The target is a class IV adenylate cyclase from Actinomycetota. Its site combines a largely nonpolar helix face with neighboring strands and loops that carry several charged side chains.

Target sequence: MEAPRRNVELKAIDPQPARTLELALGLGASDQGLLLQRDTYFAAGRGRLKLREEEPGGAHLIAYVRPDDDPAVRVSEYRIVRVPEPVRTRDALEAVLGVRVVVQKRRRLLLWEAVRIHLDEVDGLGSYLELEAVAPPDSDLTPERARVDRLREALSIEDDRLLEGSYSDALGGRG

The starting design is a 63-residue helical minibinder: SLADVLVDILFPGDDPEEREEFRQILKSVLRQHGLDGMSEEEVEAFVADNPNLRALYDALTSR

Folding the sequences together gives this model.
């Protein structure tokens, strides 16, 4: 059994996606291609549980851990496992927990100095940008925050574009 | 337990590490919903009262 993974993350509205792509490529980011993602968020109490069906890539179940005193606004902590039977899993978890919201999007993935850049077109919401730096288990998160902050500045992401919640919060609310 | 029933339904492969990780995720989520302490009889009743879950369970046990 693996320990939970930790990411330093930033999410923002992306008013000019083509320009964001050009800037990221100009900074040396490597274009990894397009992903089609369907995220089914279950009614999971205080935590978040989602099934991600991804093309290419397959399906995963992702469970977000929520510490009692989580002071970091841009840190996520999660467990992830591959799901061999995504339709069956969705149906069973819907029966047990219920579905809160489904988020469908097209994602362009880029990599810059071990930071994932997600350029997202989210059905019903529009264009968004995510930066994710995955922390090794023994990190105090300082290098990851520094990389995300540098990339944010290079992409000119101002405070008024920043989002605190997930797309599921924007589409379906918490309840 | 309900977690064990769900693993049997949802993860029919034979990779024990992936099955255990899946089981641990389910246990954590079910505990958050108060569904982790069910007796075997309570699990059976829960499955019987949920038609979609009952159908998945029946598909498993038919083959």
């Amino acid at each position: 059994m693996e320990a939970p993974r930790r990411n330093v993350e930033l999410k923002a509205i992306d008013p000019q996606p083509a320009r964001t792509l050009e800037l990221a490529l100009g900074l040396g980011a490597s274009d990894q291609g397009l992903l089609l993602q369907r995220d089914t968020y279950f009614a999971a109490g205080r935590g978040r549980l989602k099934l991600r069906e991804e093309e290419p890539g397959g399906a995963h179940l992702i469970a977000y851990v929520r510490p009692d005193d989580d002071p970091a606004v841009r840190v996520s902590e999660y467990r992830i496992v591959r799901v061999p039977e995504p339709v069956r899993t969705r149906d069973a978890l819907e029966a047990v927990l219920g579905v809160r919201v489904v988020v469908q999007k097209r994602r362009r993935l880029l990599l810059w100095e071990a930071v994932r850049i997600h350029l997202d077109e989210v059905d019903g919401l529009g264009s968004y940008l995510e930066l994710e730096a995955v922390a090794p288990p023994d990190s105090d998160l300082t290098p990851e925050r520094a990389r995300v902050d540098r990339l944010r500045e290079a992409l000119s992401i101002e405070d008024d574009r920043l989002l605190e919640g997930s797309y599921s919060d924007a589409l379906g609310g918490r309840g | 337990s309900l977690a064990d029933v769900l693993v049997d339904i949802l993860f029919p492969g034979d990779d024990p590490e992936e099955r255990e990780e899946f089981r641990q995720i389910l246990k954590s989520v079910l505990r958050q919903h108060g569904l982790d302490g069910m007796s075997e009889e309570e699990v059976e009743a829960f499955v019987a009262d949920n038609p979609n879950l009952r159908a998945l369970y029946d598909a498993l046990t038919s083959r």

Every structure and binding verdict here is computed, not measured. Each step edits the running best, and only improvements are carried forward. Residues belong to the binder unless marked as the target's.

What is the predicted verdict on L6F with I25Q: a help, a hindrance, or neither?

Result: A large hindrance. Leu6 in helix 1 rests on target Val96, and Ile25 in helix 2 on target Ala63 and Arg79. The variant cannot be placed reliably. Added bulk at 6, added polarity at 25, or both could be responsible.

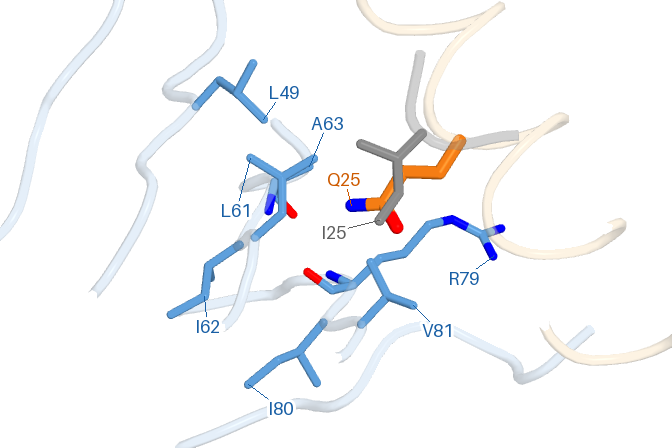
I25Q is overlaid on the earlier pose near target Ala63 and Arg79, with the old side chain gray, the new one orange and target residues blue. Each close-up shows one of several predicted models, with close polar atoms joined by dashes; the description keeps to bonds found in a majority of the models.

If I introduce L6Y, does predicted binding go down?

Result: Yes, it drops. Leucine's contact with target Val96 gives way to an uncertain pose, suggesting that a large, polar-tipped ring fits poorly here.

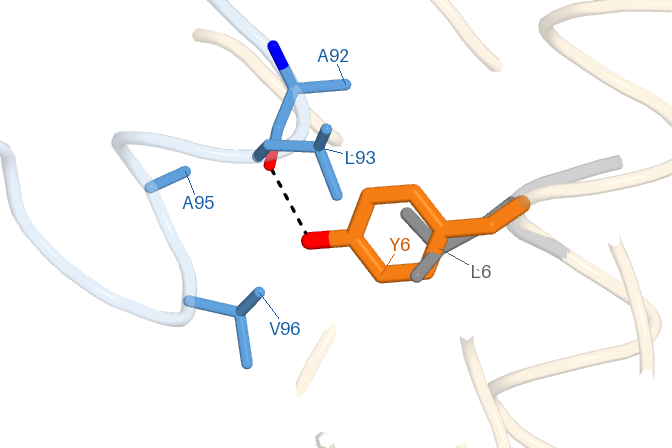
L6Y is shown beside target Ala92, Leu93, Ala95 and Val96.

Would E41D strengthen the modelled grip?

Result: No, it stays roughly where it was. Neither acid at this helix 3 position keeps contact with the target.

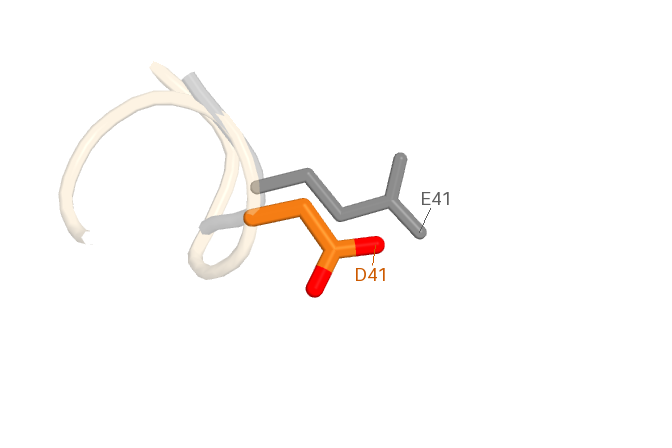
E41D is shown with no target residue near enough to draw.

What's the computed binding verdict on L35F?

Result: Indifferent, with no real change. This loop leucine grazes target Val96, and phenylalanine sits against it more fully. Meanwhile Ile9 loses its packing against target Arg88, which may offset the gain.

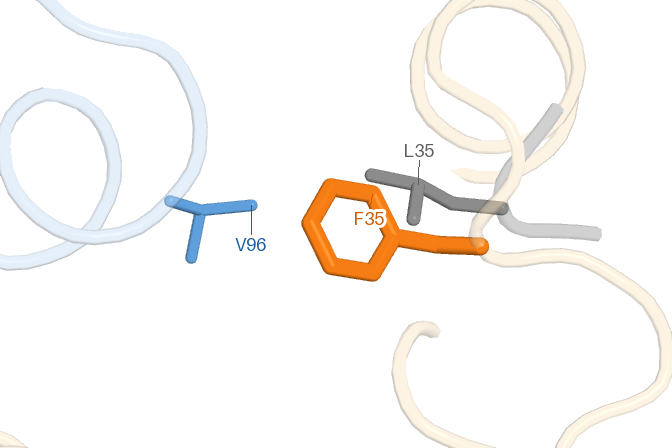
L35F is shown beside target Val96.

Is L10M expected to help binding, hinder it, or neither?

Result: A help, and it joins the running best. Leu10 in helix 1 meets target Arg88, Thr89 and Ala92, and methionine trades the arginine for target Leu93. Its flexible chain may reach the nonpolar surface better. The gain comes although Ile9 loses its packing against target Arg88, and Glu21 its salt bridge to target Arg79.

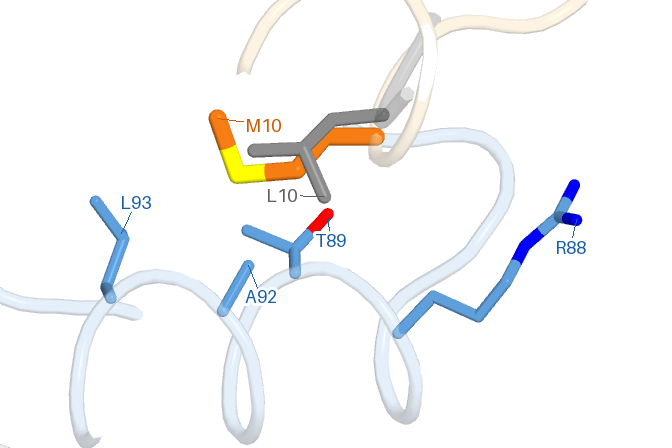
L10M is shown with target Arg88, Thr89, Ala92 and Leu93.

If I introduce F11H, does modelled binding go down?

Result: No, it goes up, and the edit is kept. Both rings lie against target Pro84 from the loop after helix 1, and Glu21 gains contact with target Val81. A smaller, more polar ring may suit this spot, though the contacts do not settle why.

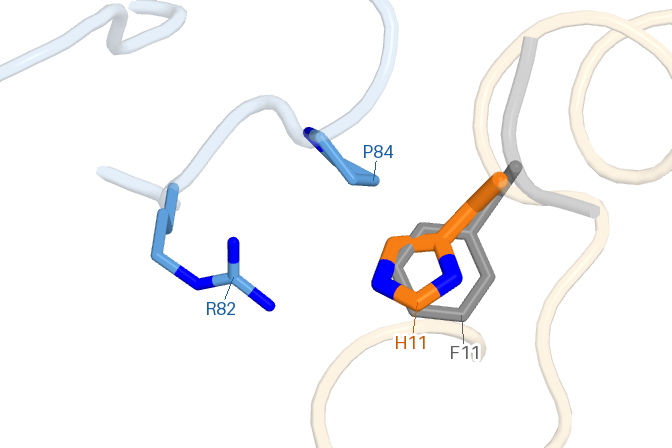
F11H is shown beside target Arg82 and Pro84.

Would L26E with L35Q strengthen the predicted grip?

Result: No, it weakens greatly. Leu26 in helix 2 only brushes target Leu93, as loop residue Leu35 does target Val96, yet the variant has no dependable pose. Making these leucines polar may disturb the binder's own core.

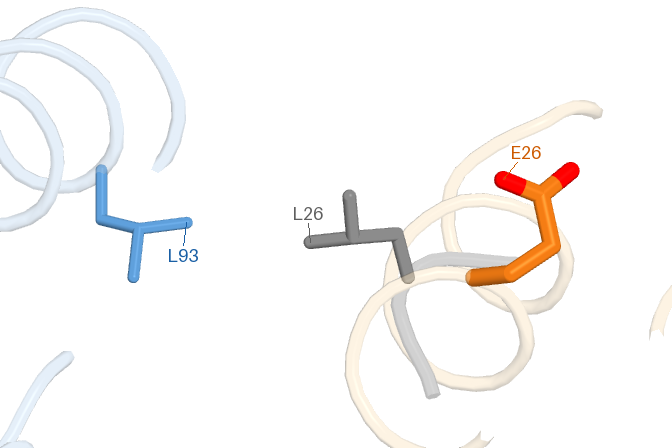
L26E is overlaid on the earlier pose near target Leu93.

What's the predicted verdict on L6M with Q24D?

Result: Indifferent. Met6 keeps leucine's contact with target Val96 and adds target Ala92 and Leu93. In helix 2, Gln24 lies against target Met1, whereas aspartate only skims target Arg79. The edits may cancel, or each may matter little.

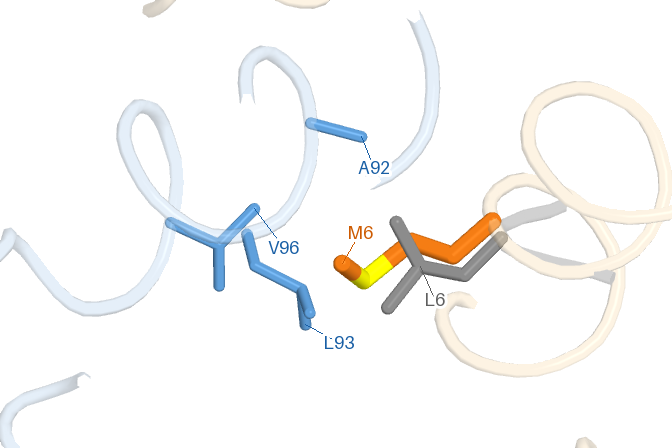
L6M is shown with target Ala92, Leu93 and Val96.

Is H33R with F46Y a help, a hindrance, or neither for computed binding?

Result: A help, and both are carried forward. Like histidine, Arg33 in helix 2 touches target Ala44 and Leu97 and hydrogen-bonds to the backbone of target Ala43. It adds a bond to the backbone of target Leu97, while Gln32 gains one to that of target Gly47. In helix 3, Tyr46 touches target Val96 less than phenylalanine does. Arginine's reach toward backbone carbonyls is a plausible cause, but neither edit is tested alone.

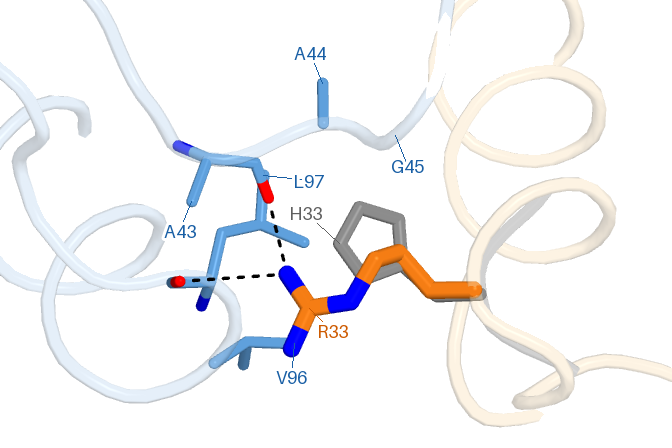
H33R is shown with target Ala43, Ala44 and Leu97.

If I introduce Q32R and R63Q, does predicted binding go down?

Result: No, it holds steady. Gln32 in helix 2 bonds to the backbone of target Arg46 and Gly47, while arginine merely brushes target Ala44, Gly47 and Tyr64, so those bonds seem dispensable. Terminal position 63 makes no lasting contact either way.

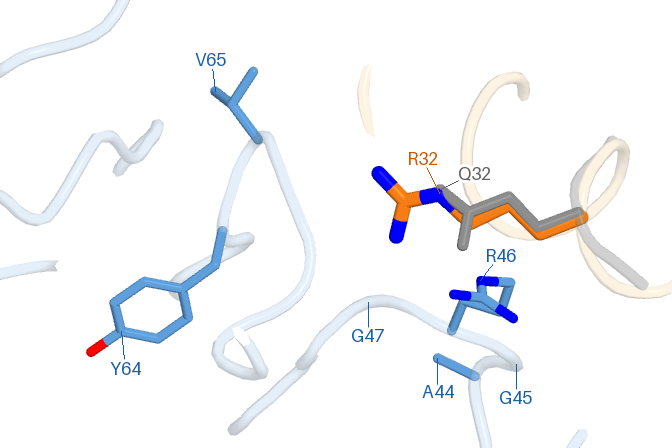
Q32R is shown near target Ala44, Arg46, Gly47 and Tyr64.

Would R63Q alone strengthen the modelled grip?

Result: No, it stays about level, with neither side chain engaging the target. This suggests that Q32R is also close to neutral.

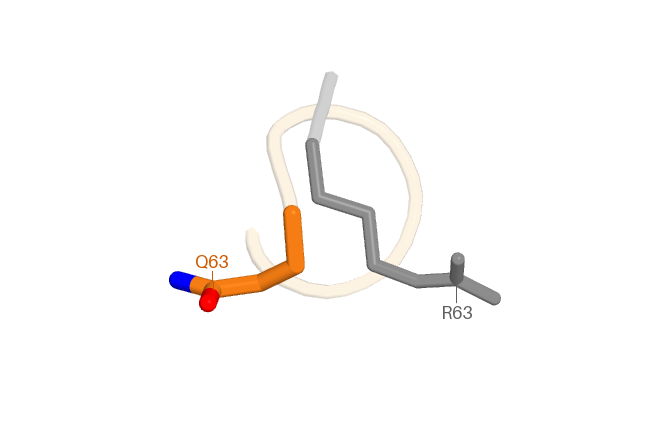
R63Q is shown with no target residue in drawing range.

What's the computed verdict on N52T with L60V?

Result: No real change. In helix 4, threonine settles against target Ala95, which asparagine only grazes, and either residue at 60 just skims target Arg88. Elsewhere, Phe22 loses contact with target Arg82.

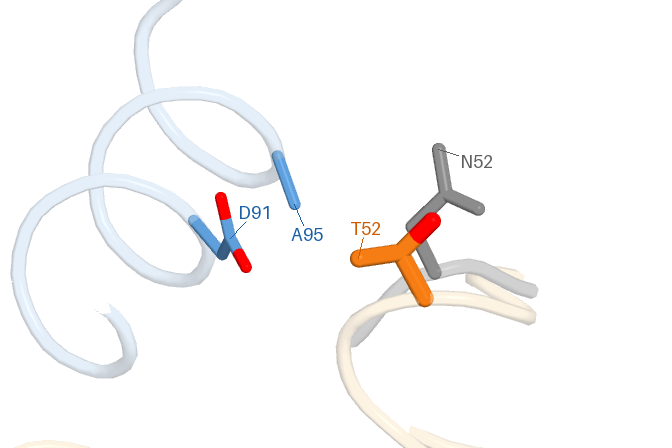
N52T is shown beside target Asp91 and Ala95.

Is L6E with E21R predicted to help, hinder, or do neither?

Result: It hinders severely, leaving no reliable pose. Glutamate puts a charge where Leu6 meets nonpolar target Val96, which is probably costly. Glu21 in helix 2 lies against target Val81 and near the like charge of target Glu2. Arginine might seem suitable there, but its own effect cannot be separated.

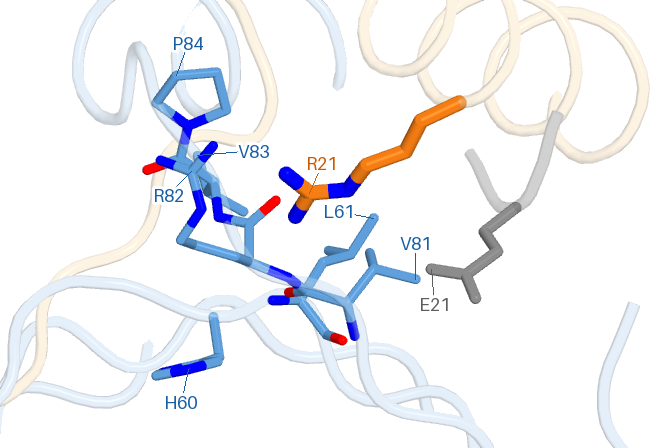
E21R is overlaid on the earlier pose near target Leu61, Val81 and Arg82.

If I introduce R33N and V47I, does computed binding go down?

Result: No, it holds steady. Asn33 still touches target Ala44 and Leu97, and bonds to the target backbone at Gly45 instead of Ala43 and Leu97. That may compensate, even as Phe22 loses target Arg82 and Gln32 its bond to target Gly47. Position 47 in helix 3 stays off the interface.

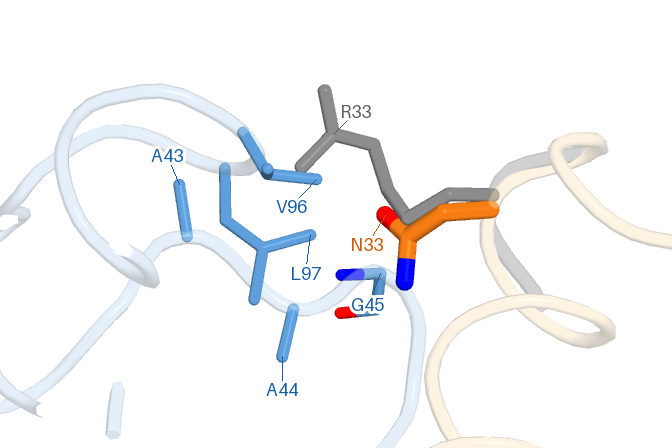
R33N is shown with target Ala43, Ala44, Gly45 and Leu97.

Would F22L with N52T strengthen the predicted grip?

Result: Yes, it does, and both enter the running best. Phe22 in helix 2 spans target Leu61 and Val81 through Pro84, while leucine keeps only target Val81. Thr52 turns a glancing touch on target Ala95 into packing against it and target Asp91. His11 gains a bond to the backbone of target Arg82, Glu21 regains its salt bridge to target Arg79, and Leu53 meets target Ala92. Since N52T is neutral alongside L60V, the smaller residue at 22 may be letting its neighbors settle, though no step isolates it.

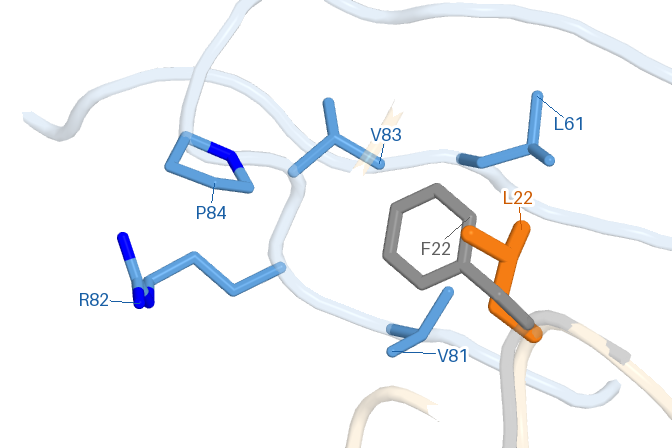
F22L is shown with target Leu61 and Val81 through Pro84.

What's the modelled binding verdict on L26P?

Result: Unfavorable, with far weaker binding predicted. Leucine's light touch on target Leu93 gives way to an uncertain pose. Proline lacks a backbone amide hydrogen and probably disrupts helix 2. Together with the L26E pair, this suggests that Leu26 supports the fold.

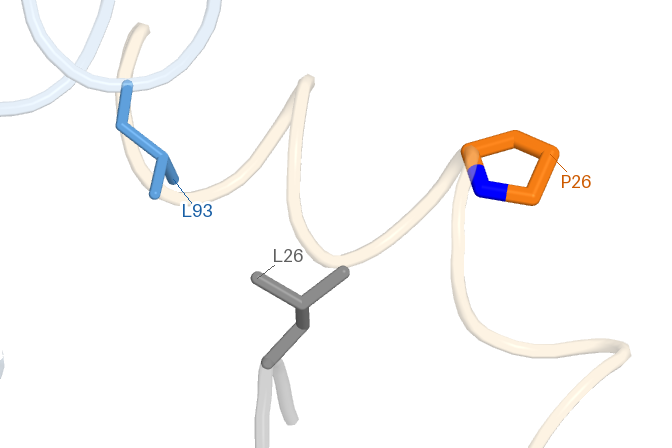
L26P is overlaid on the earlier pose beside target Leu93.

Is L2K a help, a hindrance, or neither for predicted binding?

Result: A large hindrance. Leu2 in helix 1 grazes target Val96, and lysine makes no lasting contact. His11 loses its bond to target Arg82, while Val29, Arg33 and Leu53 gain contacts with target Ala44, Ala43 and Ala95, respectively. These shifts do not explain so large a drop.

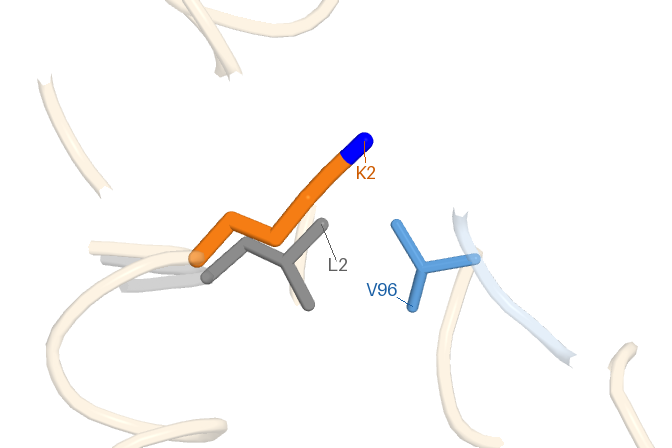
L2K is shown near target Val96.

The overall best carries L10M, F11H, F22L, H33R, F46Y and N52T. Its interface is confidently modelled, and it is predicted to bind far better than the start.

Final sequence: SLADVLVDIMHPGDDPEEREELRQILKSVLRQRGLDGMSEEEVEAYVADNPTLRALYDALTSR

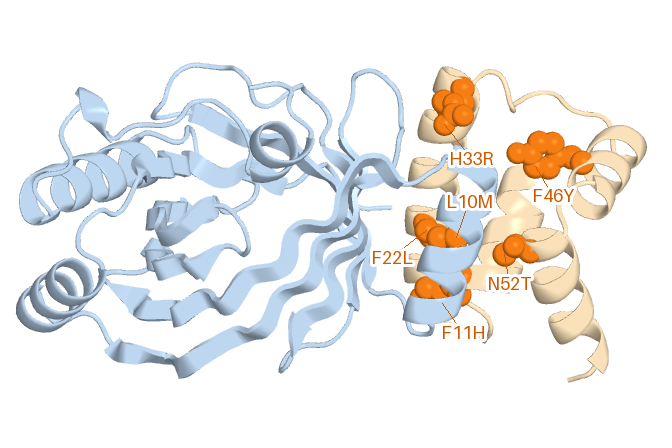
The final complex shows the target in pale blue and the binder in pale orange, with changed side chains as orange spheres.

Against the target's helix, the predictions favor nonpolar, non-aromatic side chains: leucine or methionine at 6 for target Val96, and methionine at 10 for target Thr89 and Leu93. Val29, Thr52, Leu53 and Leu56 cover more of that helix. Along the target's strands, the favored design packs Leu22 and Ile25, while Glu18 and Glu21 pair with target Arg82 and Arg79. The predictions also favor side chains that can both pack and hydrogen-bond to the target backbone: histidine at 11, and arginine or perhaps asparagine at 33.

They disfavor tyrosine at 6, lysine at 2 and proline at 26, so even leucines that hardly reach the target deserve care. Phenylalanine or glutamate at 6, arginine at 21, and polar replacements at 25, 26 and 35 are also suspect, though each is tested only in a pair.